Fitting a helical minibinder to a DUF2190 family protein

The site on this DUF2190 family protein, mostly beta strands with a short loop, mixes greasy side chains with charged residues and polar backbone groups. A binder has to cover the former without stranding the latter away from both water and hydrogen-bond partners. Every structure and binding effect described here is inferred by computation, and none has been observed.

Target: MATFTTTIIHESVFGNKRIVTADVVAAGSAVATGDAYAPSVLGLRGFDIVLCGNPVTLSSTGTATTAGDTGYGITYDYVNEKFVYTRDAGSAGPSTTTTANVADTKFRIMAVGY

Starting binder: MSEEEIERLAQEYGFTPAQIQIFMMALQLSPAQRKMLKEVLKKGPPDGKEDAQRFIFLLNIVEKEMEEEEENN

Modelled complex:
């Protein structure tokens, strides 16, 4: 089961919506159906949308490294409130969910909510 | 446009420092992600949405500049 450490970068109000940008670092192994991430982690009552950047792997010194051809993707399951890691299948087809160890992967999000 | 020029333009549009930084990060999104962001910001009650409308308007201006540069390449 993966857990997430969140660092909020910016947060502001735009009309009746709040936009929060944050960096998220994973620890542990992904669950194929996703790992929990509630809107309250960003101080929100709910997400209207969560826009995710591609995860990168941090080096042993904490600097980002670029994922290769088999890099990870991240999506958000709004029904179950979970991040779902995917792995590139290369030329074999669409990306698939993964149970890999995703520790030290970092991705940036922009969340819109209330 | 340079990042400095974009930040200056956003300041002229009345954005706070936090709003400017969020705007700069929105420019790093894919075109599809920016479209989804605009759609979400358009929804909701009509009251007090001036900041959201300015954000969308400025995004459209900068995106137009980016599209013109791509077409010229």
């Amino acid at each position: 089961m993966a857990t997430f450490t969140t660092t909020i970068i910016h947060e502001s109000v735009f009309g009746n919506k709040r936009i929060v940008t944050a960096d998220v670092v994973a620890a542990g192994s992904a669950v194929a159906t996703g790992d929990a991430y509630a809107p309250s982690v960003l101080g929100l009552r709910g997400f209207d949308i969560v826009l995710c950047g591609n995860p990168v792997t941090l080096s042993s010194t904490g600097t980002a490294t670029t994922a290769g051809d088999t890099g990870y993707g991240i999506t958000y399951d709004y029904v179950n409130e979970k991040f779902v890691y995917t792995r590139d299948a290369g030329s074999a087809g669409p990306s698939t969910t993964t149970t890999a160890n995703v520790a030290d992967t970092k991705f940036r999000i922009m969340a819109v909510g209330y | 446009m340079s990042e400095e020029e974009i930040e200056r333009l956003a300041q002229e549009y009345g954005f706070t420092p936090a709003q400017i930084q969020i705007f700069m990060m929105a420019l790093q999104l894919s075109p599809a992600q920016r479209k989804m962001l605009k759609e979400v910001l358009k929804k909701g009650p009509p009251d007090g949405k001036e900041d959201a409308q300015r954000f969308i308007f400025l995004l459209n201006i900068v995106e137009k500049e980016m599209e013109e540069e791509e077409e010229n390449n």

All mutations are in the binder, and each candidate is compared with the parent sequence, the best design up to that point.

The first candidate is Q19E. All told, this variant is predicted to bind the target far more weakly. In helix 2 of the parent, Q19 hydrogen-bonds to the backbone of target V13 and rests against target F14. The variant cannot be placed reliably, but glutamate lacks the amide's hydrogen-bond donor and may be costly to bury.

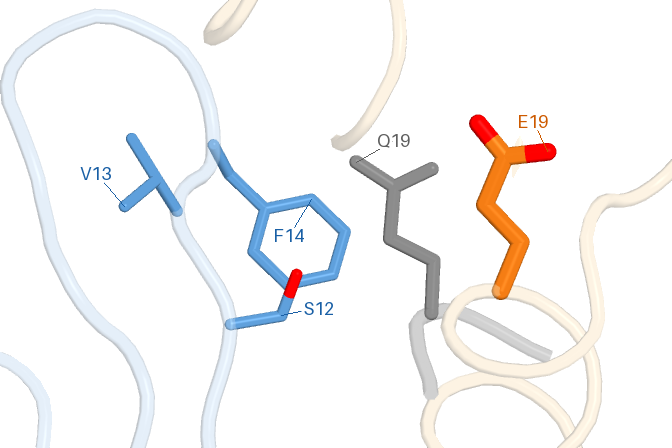
Q19E laid onto the parent's pose near target S12, V13 and F14, with the old side chain gray, the new one orange and target residues blue. In every panel, a dashed line is a polar contact in that particular model; the text follows the consensus of the predictions, so the two can differ.

Following Q19W, the complex shows severely impaired predicted binding, again with an uncertain pose. Tryptophan is uncharged but much bulkier. Both replacements suggest that the contact with target V13 depends on glutamine's size and bonding geometry.

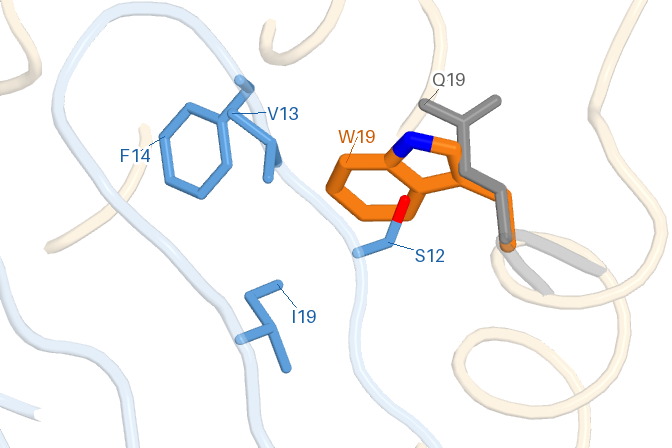
Q19W near target S12, V13, F14 and I19.

The modelled grip of the G44Q variant tightens. G44, in the loop after helix 3, only grazes target N16. Glutamine hydrogen-bonds to the backbone of target F14 and N16 and lies against target G15 and K17, probably supplying an anchor that glycine could not. This becomes the parent sequence.

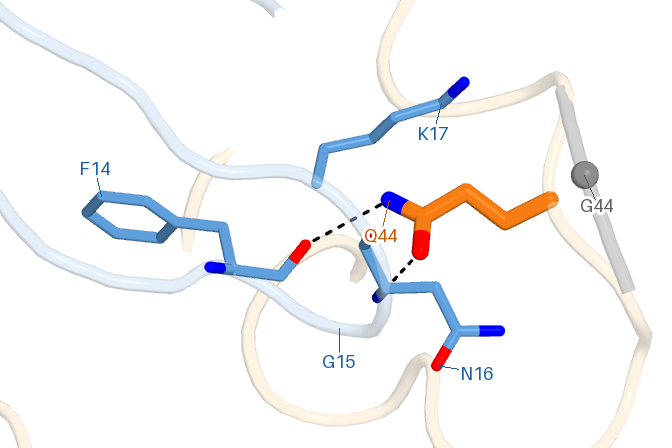
G44Q beside target F14, G15, N16 and K17.

Set against the parent, L59M roughly matches it in predicted binding. Neither side chain at this helix 4 position steadily contacts the target, and although binder L37 loses touch with target M110, the cost appears negligible. L59 stays.

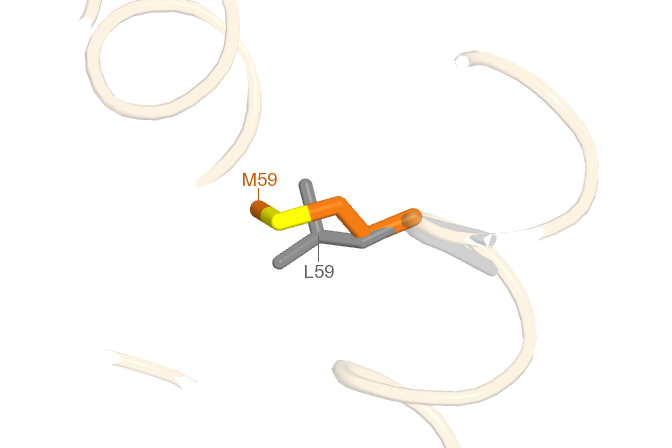
L59M, with no target residue near enough to draw.

If I22V is made, binding is predicted to be poorer. In helix 2, valine touches the same target residues as isoleucine: H10, E11, S12, F14 and I19. Being one carbon smaller, it may fill that space less well, though contacts elsewhere shift in both directions and leave the cause uncertain. I22 is kept.

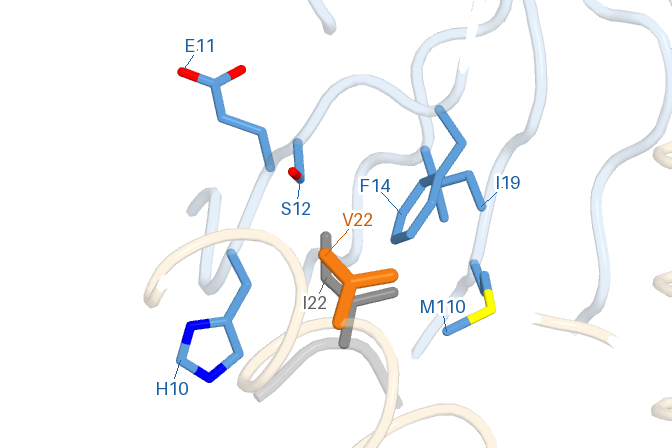
I22V among target H10, E11, S12, F14, I19 and M110.

All told, M25H + L29D + F55Y is computed to bind far more weakly. In the parent, M25 touches target I9, T21 and R108, L29 covers target L51, and F55 meets target F14. All three replacements are more polar, which may spoil that packing, but no dependable pose emerges and none can be singled out.

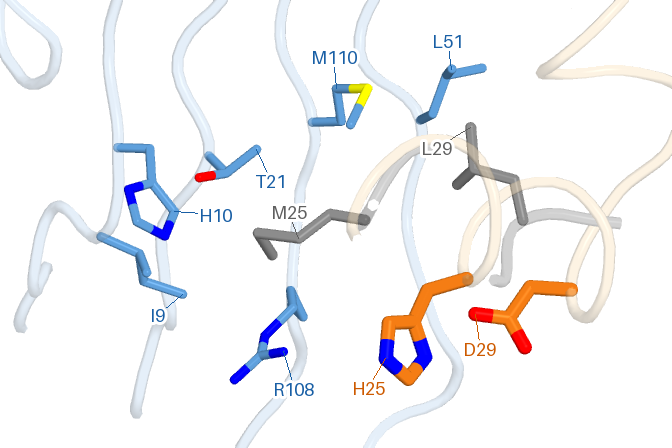
M25H and L29D laid onto the parent's pose near target I9, H10, T21, L51, R108 and M110.

Following Q44M, the complex shows impaired predicted binding. Methionine still reaches target K17 but cannot make glutamine's hydrogen bonds to the backbone of target F14 and N16, and binder I22 and V40 also lose contacts. Alongside the glycine result, this suggests that the amide matters beyond mere length, and Q44 stays.

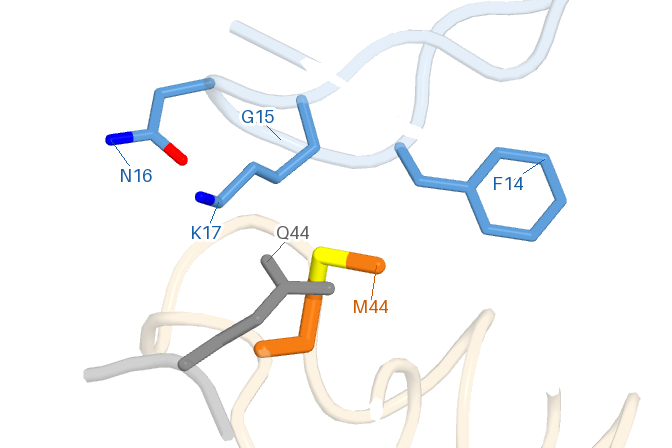
Q44M beside target F14, G15, N16 and K17.

The modelled grip of the G48Q variant neither tightens nor loosens appreciably. This loop glycine skims target G15 and N16, whereas glutamine hydrogen-bonds to that asparagine. The new bond may only repay the cost of displacing water and ordering a side chain. The parent is unchanged.

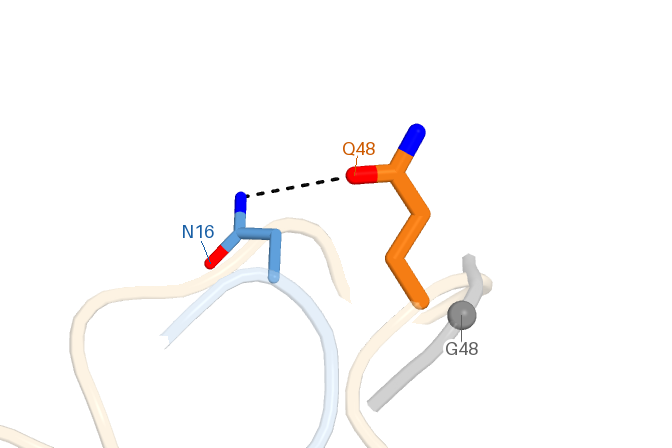
G48Q beside target N16.

Against the parent, F55V falls far short in predicted binding. F55 extends from helix 4 to meet target F14, ring against ring. The variant has no trustworthy pose, but valine is plausibly too short to reach, and it also suits a helix less well.

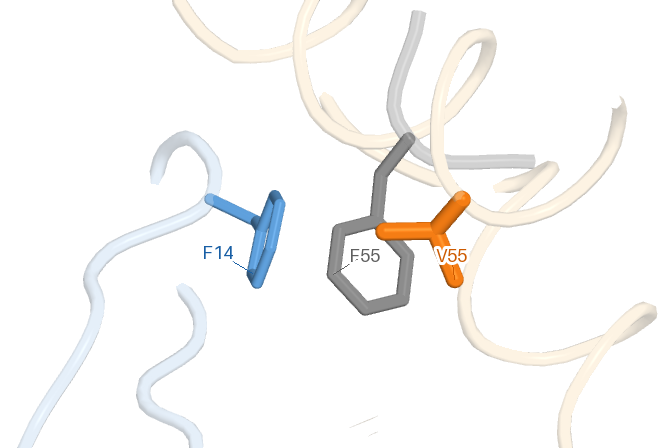
F55V near target F14.

If Q21R + L41S + D51E is made, binding is expected to be much poorer. The parent sets Q21 against target H10, L41 against target K17 and I19, and D51 against target F14. Losing leucine's hydrophobic cover is one possible cause, but the variant's placement is too uncertain to show what each mutation does.

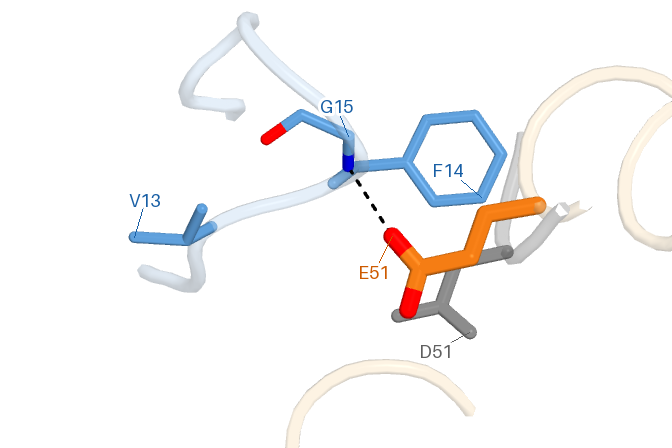
D51E near target V13, F14 and G15.

All told, the K49A variant is predicted to bind more strongly. Lysine and alanine alike only brush target G15 from this loop position, so the contacts do not explain the gain. K49A joins the parent sequence.

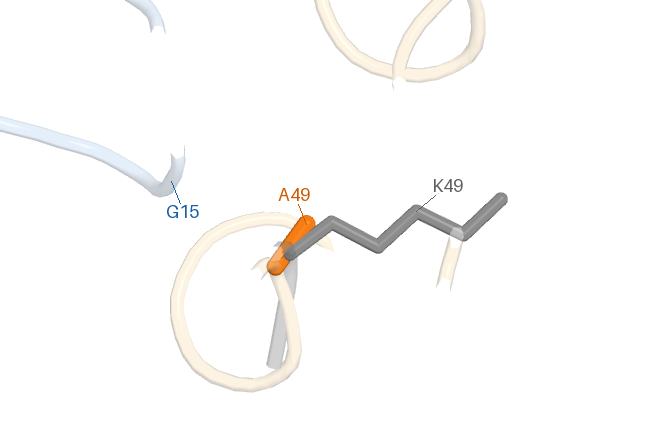
K49A near target G15.

Following M25Q + P45L + A49L, the complex shows greatly impaired predicted binding. Q25 still touches target T21 and now hydrogen-bonds to target R108, while L49 presses on target G15. L45 gives up proline's faint contact with target N16, and binder Q44 loses its backbone bond to that residue. The two leucines may disturb the binder's loop, though their effect cannot be separated from that of Q25.

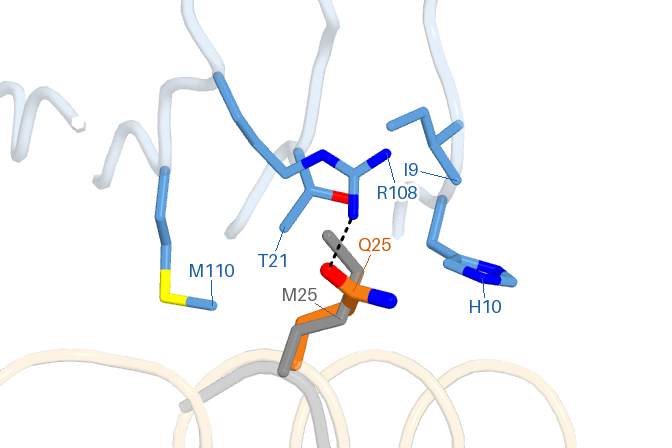
M25Q near target I9, H10, T21, R108 and M110.

The modelled grip of the F15L + A18K + M25D variant tightens. Loop position 15 makes no lasting target contact before or after, and position 18 in helix 2 remains at the fringe of target E11 and S12. D25 exchanges methionine's contacts with target T21 and R108 for packing and hydrogen bonds with target H10 and T21. A short carboxylate could suit this polar patch, but no candidate isolates it. All three mutations enter the parent sequence.

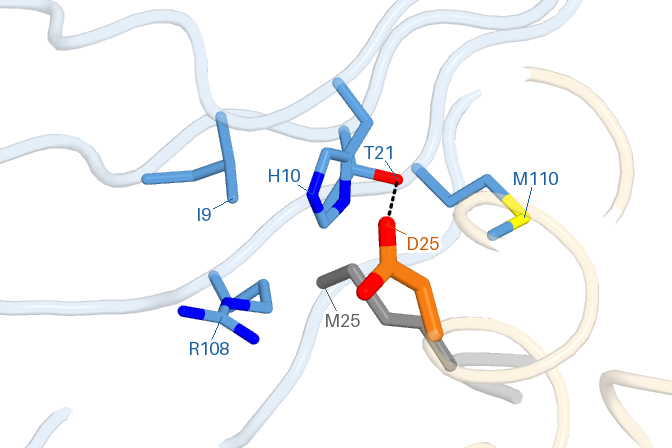
M25D near target I9, H10, T21, R108 and M110.

Measured by predicted binding, K18Q + Q21E + A52Q underperforms the parent. Position 18 stays peripheral, and position 21 still touches target H10. Q52, in helix 4, keeps alanine's contact with target F14 and adds a hydrogen bond to its backbone, while binder Q44 loses both of its backbone bonds. The two glutamines may compete for the same stretch of target, although the other mutations could contribute.

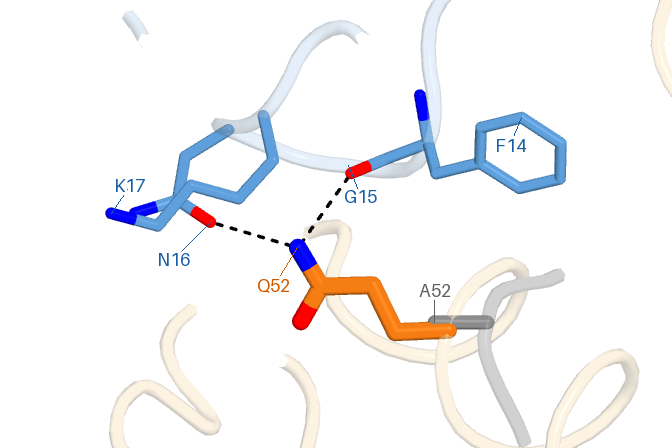
A52Q beside target F14, G15, N16 and K17.

If L37Y is made, binding is predicted to be far poorer. From helix 3, leucine touches target M110, whereas tyrosine also reaches target I19, L51 and V112. These additional contacts bring no benefit, perhaps because the ring crowds the patch or buries its hydroxyl without a partner.

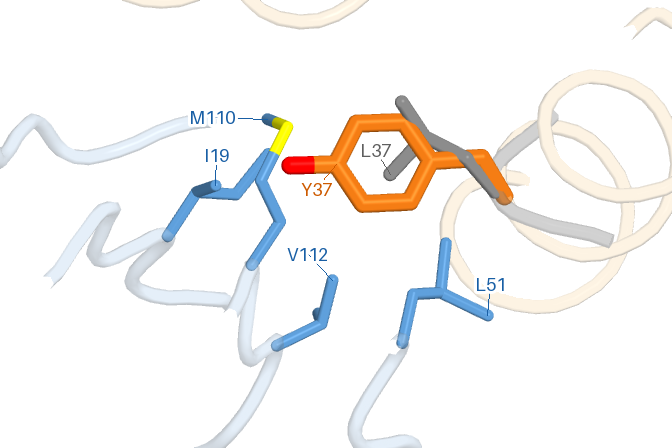
L37Y among target I19, L51, M110 and V112.

All told, Q19L + L37I + F55M is computed to bind far more weakly. I37 adds target L51 to its contact with target M110. However, L19 touches target S12 in place of F14 and loses the bond to target V13, while M55 and binder I22 also let go of target F14. This retreat from the target's ring echoes the single mutations at positions 19 and 55, without fixing blame on either.

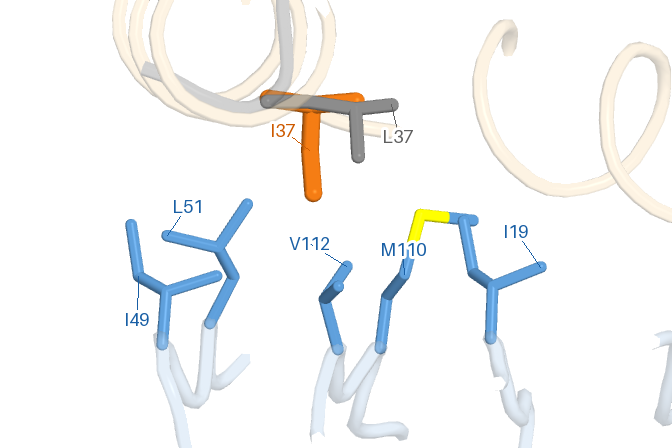
L37I among target I19, I49, L51, M110 and V112.

The best design overall carries F15L + A18K + M25D + G44Q + K49A. It is predicted to bind far better than the starting binder, with a confidently modelled interface.

Final binder: MSEEEIERLAQEYGLTPKQIQIFMDALQLSPAQRKMLKEVLKKQPPDGAEDAQRFIFLLNIVEKEMEEEEENN

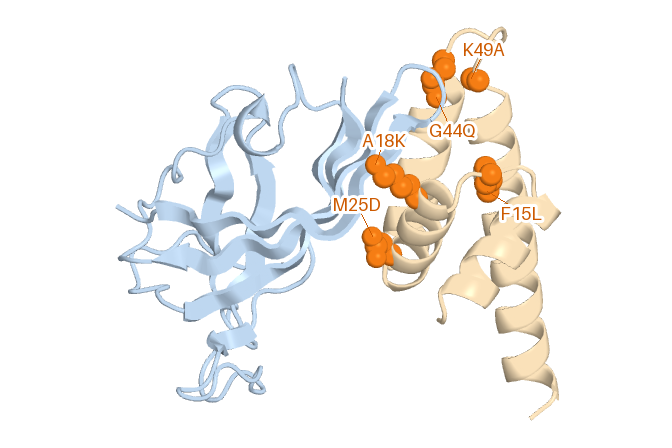
The final complex, with the target pale blue, the binder pale orange and side chains that differ from the start shown as orange spheres.

For this target, the predictions favor surrounding its F14 with binder Q19, I22, D51, A52 and F55, particularly a full-sized isoleucine at 22 and an aromatic ring at 55. They favor glutamines at 19 and 44 to bond with the target backbone at V13, F14 and N16. Binder L29, M36, L37, V40 and L41 give aliphatic cover to target I19, I49, L51, M110 and V112, with Q33 bonding to the backbone of target C52, though most of these were not varied alone. Alanine is preferred to lysine at 49, and aspartate at 25 appears to suit target H10 and T21, on evidence shared with two other mutations.

The predictions disfavor charge or bulk at 19, smaller side chains at 22 and 55, tyrosine at 37, and changes that cost Q44 its hydrogen bonds. An added contact is most promising when it leaves these anchors in place.